User: How does a small helical protein grip a patch of strands and loops where greasy side chains, which favor burial, sit among charged ones, which resist losing water? The target is a surface-adhesin E family protein from an unclassified Burkholderia, possibly just one domain of it.

Target sequence: MKRLFAPVLVSMVLVGTAHSANWQELTRGDHVRLLVDLGSMKFDSAGFVRAWVKWEYDSPQTWTENIRYKTKVVQYNIDCRGGRFDNPAGYIYRSDGTVATSWDLPSPMKSIVPDSVADVVTTGLCAGSR

Starting 68-residue minibinder: MSFFSPEEAEGYYQLYLRVMAHPEMRRIFLEYVERNREKYAERFRSSGLTSFEMLLEIVDDFRDKAMQ

Folding the sequences together gives this model.
Amino acid sequence: MKRLFAPVLVSMVLVGTAHSANWQELTRGDHVRLLVDLGSMKFDSAGFVRAWVKWEYDSPQTWTENIRYKTKVVQYNIDCRGGRFDNPAGYIYRSDGTVATSWDLPSPMKSIVPDSVADVVTTGLCAGSR
Amino acid sequence: MSFFSPEEAEGYYQLYLRVMAHPEMRRIFLEYVERNREKYAERFRSSGLTSFEMLLEIVDDFRDKAMQ
């Protein structure tokens, strides 16, 4: 009789809690646009916002001398009422879409500097808290 | 003189330890520090920071660069 090994369980069961990404443009600058993933965005009752923000560049950039990339995706954890934020995780993608590097490095929250990138992000994400 | 509260200083020191424990991040961090050696030396000479405080500023600067 056949040896149908079902040792390969359908991987969908093991992966099957992912939300669908929903990238919406937050702002646009010279040669770059910033998008937020509304599909993974979270708010809590303490006024914190967690979201993934994407930088899409028109042309390759250098993260370090040896790392060329075109897309950066960074997690924001924002204290909207305290005016502080952290970037606990991120991914750097090459032009071909492969991961060049990533980090999971929670750090102390920092004050949001006026007219900084963080200020732009918080303006777009903390609508009811600013 | 220190620009970090005790809580912030501990947090940045723990971040430093996590970076140094991760081989790829350690390599990238050390390369970043070497490339910016002159900037950090000047900051250290002009600021009155202790060596420990200077380390924490470097770690904070590295975190900012990775986000940009």

Advisor: It has to cover the greasy groups while leaving polar ones with partners or water. All structures and binding outcomes here are predictions from a modeled interface, not measurements. The starting design has no reliable placement on the target and serves as the initial incumbent, the best design so far.

User: What does A66Y do, in binder helix 3?

Advisor: This variant ranks higher and becomes the incumbent. Tyrosine rests against target W63 and T64, plausibly supplying a broad anchoring surface that alanine's methyl cannot.

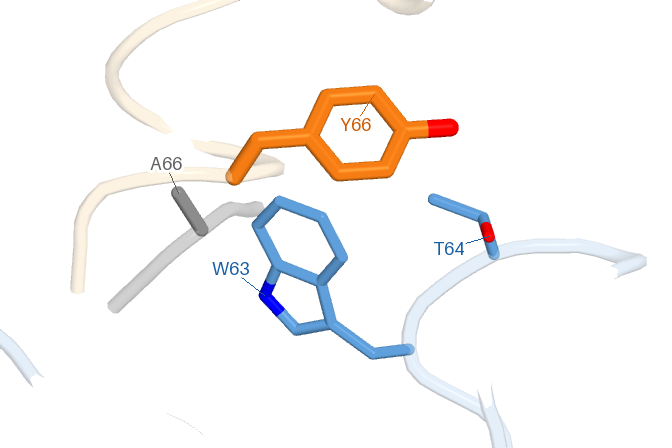
A66Y beside target W63 and T64, with the old side chain gray, the new one orange and target residues blue. In every panel, a dashed line is a polar contact in that particular model; a bond that most other predictions lack is treated as absent in the text.

User: And M25F+I28V, in helix 2?

Advisor: A predicted gain, and both mutations carry forward. M25 touches only target L105, whereas F25 spans W63, S102, W103 and L105. V28 keeps isoleucine's contacts with target W63 and T64. The ring's wider coverage may help, but neither mutation is tested alone.

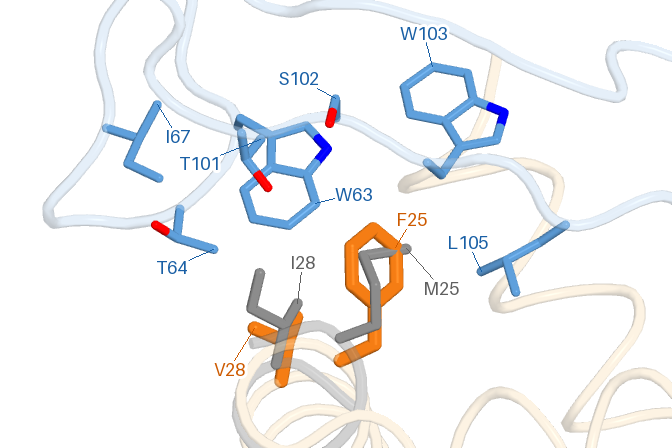
M25F+I28V with target W63, T64, W103 and L105.

User: What about M67L, in the tail loop?

Advisor: It is expected to be a stronger binder and takes over. Both side chains touch target W103 and L105, so the contacts leave the gain unexplained; perhaps the less flexible leucine fits more snugly.

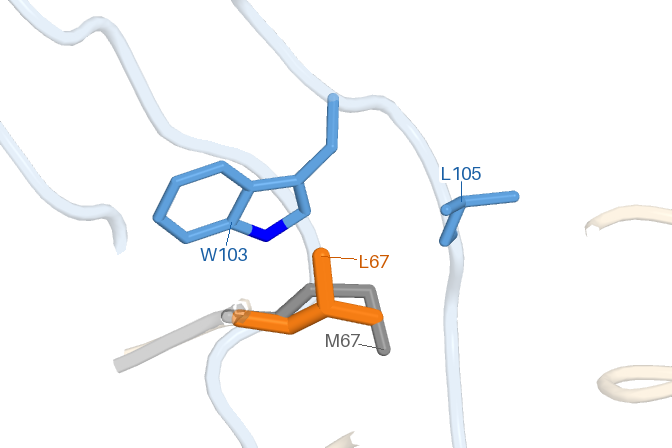
M67L with target W103 and L105.

User: E24F+D60S, in helices 2 and 3?

Advisor: A large predicted loss, so the incumbent stays. E24's hydrogen bond to target T101 and D60's salt bridge to target K110 are both removed, and the binder has no dependable pose. This variant cannot separate their effects.

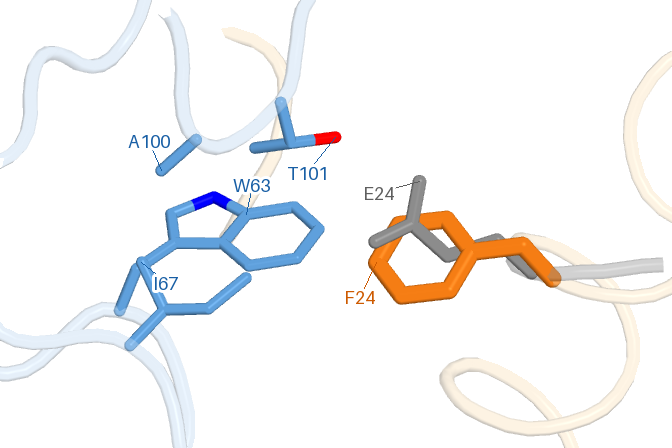
E24F overlaid on the earlier pose, near target W63, I67, A100 and T101.

User: How does F25V+R63Y+Y66L+L67M fare?

Advisor: It ranks far lower and is dropped, with no convincing placement. It shrinks two rings that contact target W63 and undoes the leucine mutation. It also removes helix 3's R63, which pairs with target D86 and hydrogen-bonds to the P108 backbone. Any of these could matter.

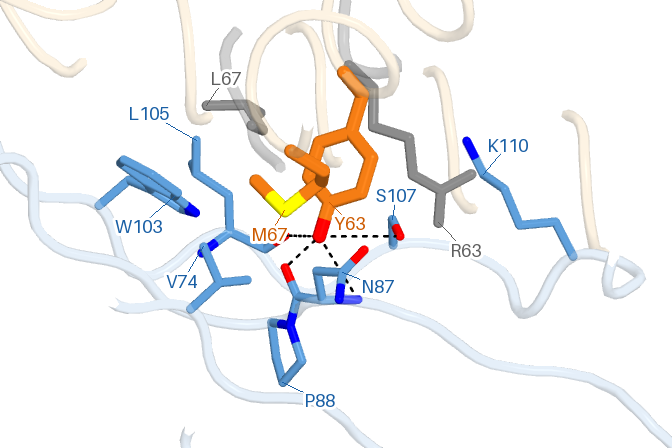
R63Y and L67M amid target residues including W103, L105, S107 and K110.

User: E24F+F25Y+L56A?

Advisor: This is expected to be a much weaker binder and is set aside. Its pose is uncertain. The bond to target T101 is again removed, and the neighboring ring acquires a hydroxyl. L56, in helix 3, has no lasting target contact, though it might support the fold.

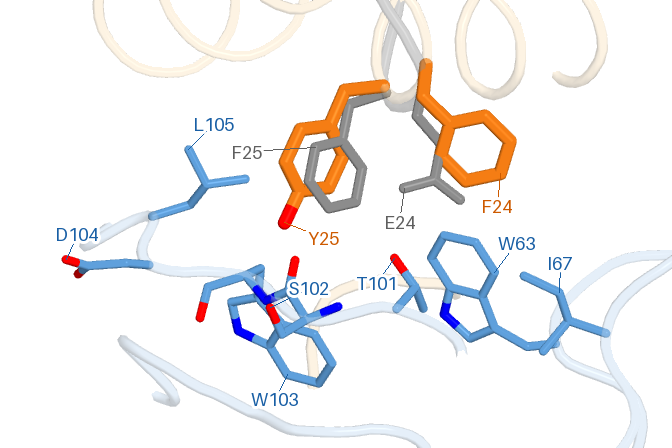
E24F and F25Y overlaid on the earlier pose, near target W63, T101, W103 and L105.

User: What about F25Y alone?

Advisor: It ranks far lower, leaving the incumbent in place. Y25 keeps target W103 and L105 and hydrogen-bonds to the D104 backbone, but loses W63 and S102. The binder shifts, separating its R18 from target L105 and its E24 from T101. In this sequence, accommodating the hydroxyl seems to cost more than it returns.

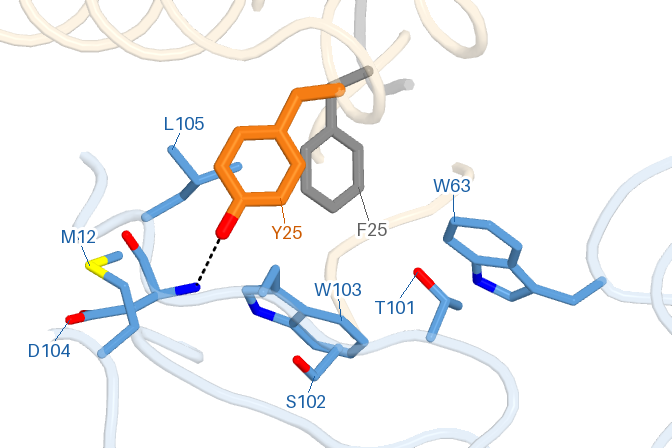
F25Y with target W63, T101, W103, D104 and L105.

User: G11A+Y66P+L67F?

Advisor: The predicted loss is large, and none is kept. The binder relocates: P66 meets target N22 instead of W63, F67 grazes W23 and Q24 instead of packing against W103 and L105, and helix 1's position 11 brushes F43 instead of P108. Proline removes a ring and may distort the helix end, but its share is unknown.

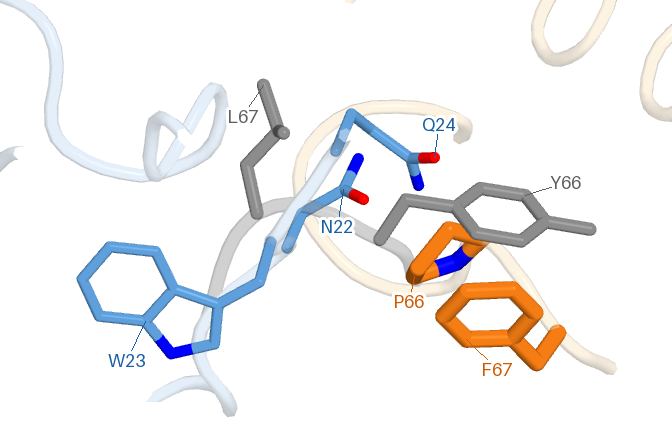
Y66P and L67F near target N22, W23 and Q24, with the old binder overlaid on the new pose.

User: E8D+L15Q+E24Q+L67F?

Advisor: This variant ranks far lower and is discarded, lacking a reliable pose. In helix 1, E8 only skims target P108, but L15 covers target L105, a job polar glutamine probably does poorly. Position 24 also loses its charge and 67 grows bulkier, so the cause is unresolved.

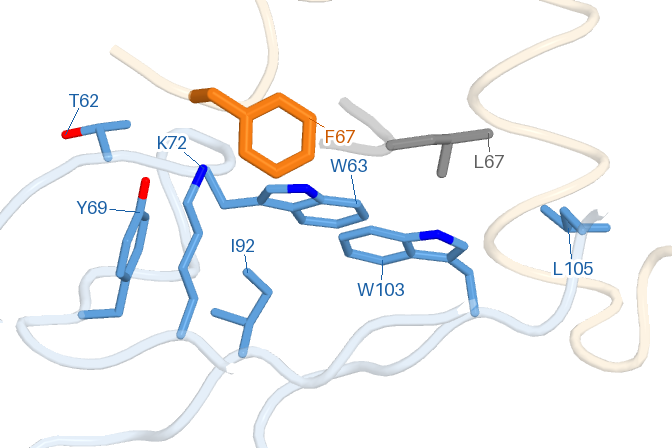
L67F overlaid on the earlier pose, near target W63, K72, W103 and L105.

User: V19L+L67T+Q68K?

Advisor: A much weaker binder is expected, so the incumbent holds. In a different pose, helix 1's position 19 grazes target L38 instead of L105. The tail loses both its packing on target W103 and L105 and its backbone hydrogen bond to K72. Threonine may be too small and polar for that patch.

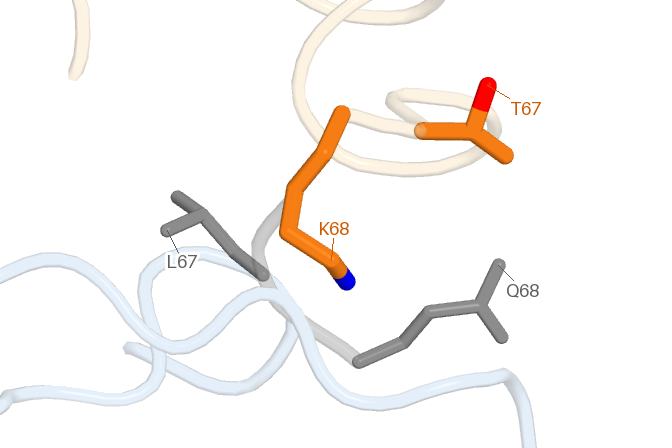
L67T and Q68K, with the old binder overlaid on the new pose and no target residue near enough to draw.

User: And E24F by itself?

Advisor: It ranks far lower and is not adopted. Phenylalanine trades the hydrogen bond to target T101 for packing against W63 and I67, while binder V28 loses W63. The ring apparently competes with its neighbor while sacrificing a polar anchor. This mutation could suffice to explain the earlier losses that include it.

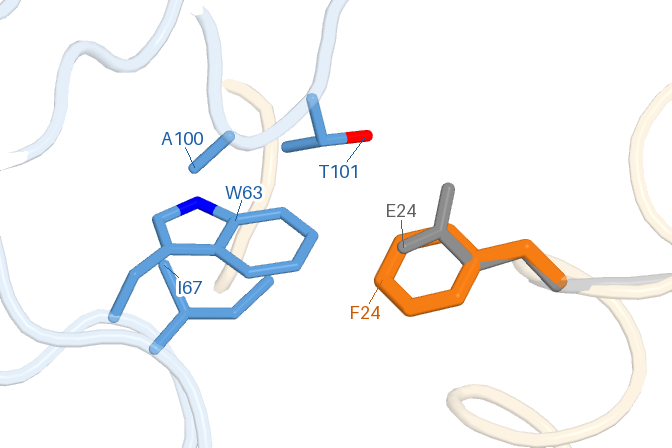
E24F with target W63, I67, A100 and T101.

User: E10R+F25Y+E31D+D60S?

Advisor: This is a predicted gain, and all four enter the incumbent. Y25 now retains all of phenylalanine's packing and adds hydrogen bonds to target T101 and the S102 backbone. S60 gives up the salt bridge to target K110. Positions 10 and 31, in helices 1 and 2, make no lasting contact before or after. Tyrosine's value evidently depends on context, though the contacts do not show how the other mutations change its fit.

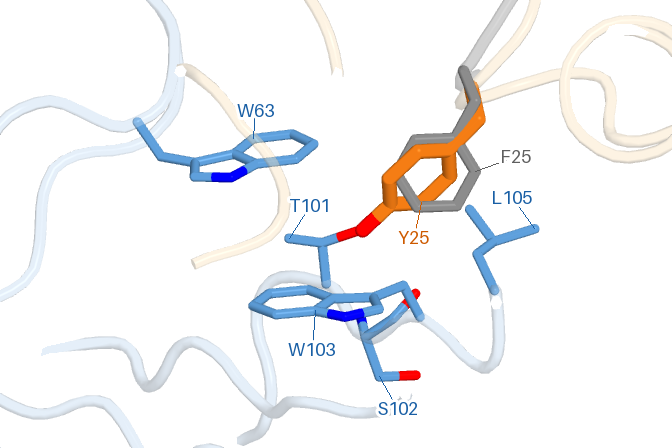
F25Y with target W63, T101, S102, W103 and L105.

User: S51A, in helix 3?

Advisor: The ranking is essentially unchanged, so S51 stays. Neither residue engages the target steadily. Binder R18 picks up a hydrogen bond to the target D104 backbone, with no evident benefit.

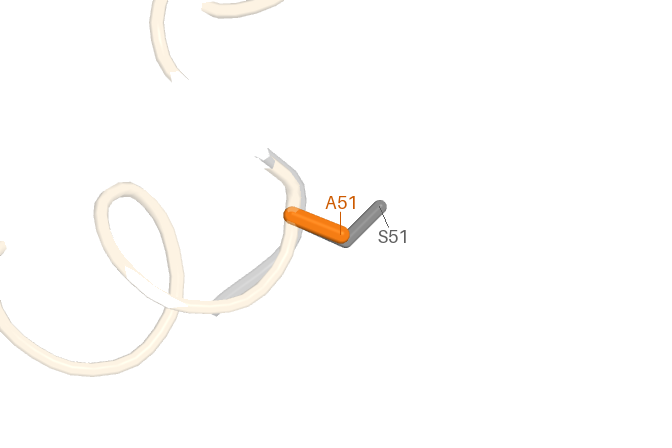
S51A, with no target residue near enough to draw.

User: R18L, in helix 1?

Advisor: The predictions show a large loss, and arginine is retained. R18 lies against target L105, yet leucine leaves the binder without a settled pose. Greasiness alone seems insufficient; arginine's reach and polar tip may both count.

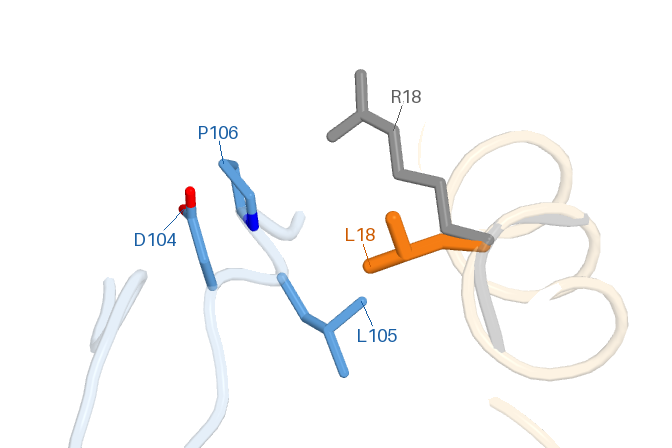
R18L overlaid on the earlier pose, near target D104, L105 and P106.

User: E24S+Y25F+R35Q+R63K?

Advisor: It ranks lower, and the incumbent stands. S24 and F25 lose the hydrogen bonds to target T101 and S102, and helix 2's Q35 loses the salt bridge to target E65. K63 still pairs with target D86 and bonds to N87, L105 and S107 instead of P108. Helix 2's missing polar links are a plausible cause, though none is isolated.

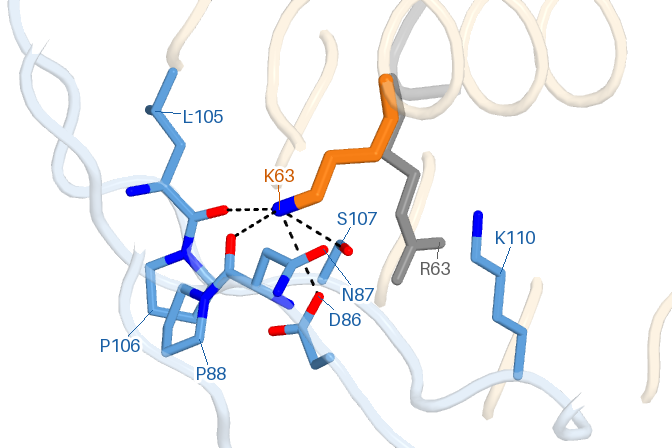
R63K with target D86, N87, L105, S107 and K110.

User: V28I+R35K+F52Q?

Advisor: It is expected to be a stronger binder and becomes the incumbent. I28 keeps target T64 but loses W63, K35 preserves the salt bridge to target E65, and helix 3's position 52 stays out of steady contact. These contacts do not account for the gain.

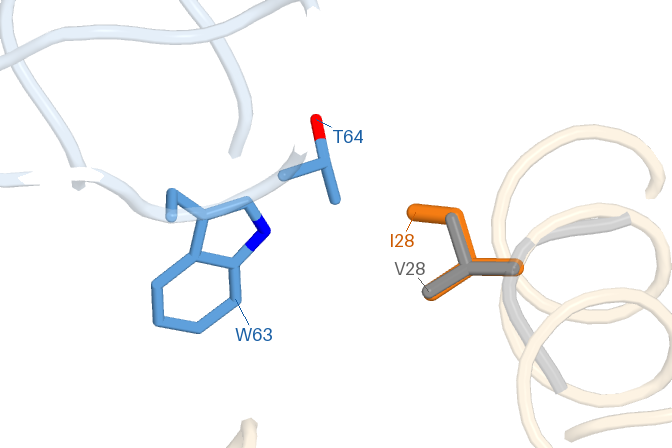
V28I with target W63 and T64.

User: Which design is best overall?

Advisor: That last variant, which ranks far above the start and has a confidently predicted interface.

Its sequence: MSFFSPEEARGYYQLYLRVMAHPEYRRIFLDYVEKNREKYAERFRSSGLTSQEMLLEIVSDFRDKYLQ

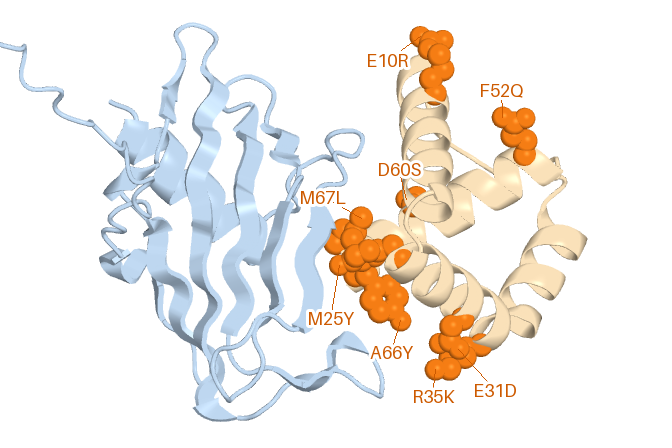
The final complex, with the target pale blue, the binder pale orange and side chains that differ from the start as orange spheres.

User: What does this target want from a binder?

Advisor: The predictions favor covering target W63, W103 and L105 with aromatic rings at binder 25 and 66 and leucines at 15 and 67. A branched nonpolar side chain at 28 meets target T64, and Y12 rests on target P108. Tyrosine at 25 appears useful when its hydroxyl finds partners without displacing the ring.

Around that core, they favor polar partners: binder E24 for target T101, R18 for L105 and the D104 backbone, and a positive charge at 35 for E65. Binder R63 pairs with target D86 despite the like charge of nearby K110, which binder D64 engages, and Q68's backbone bonds to target K72. Several of these roles rest on modeled contacts rather than isolated mutations.

The clearest things to avoid are phenylalanine at 24 and leucine at 18. Smaller side chains at 25 and 66, or polar ones at 15 and 67, are also suspect, though the evidence comes only from combined mutations.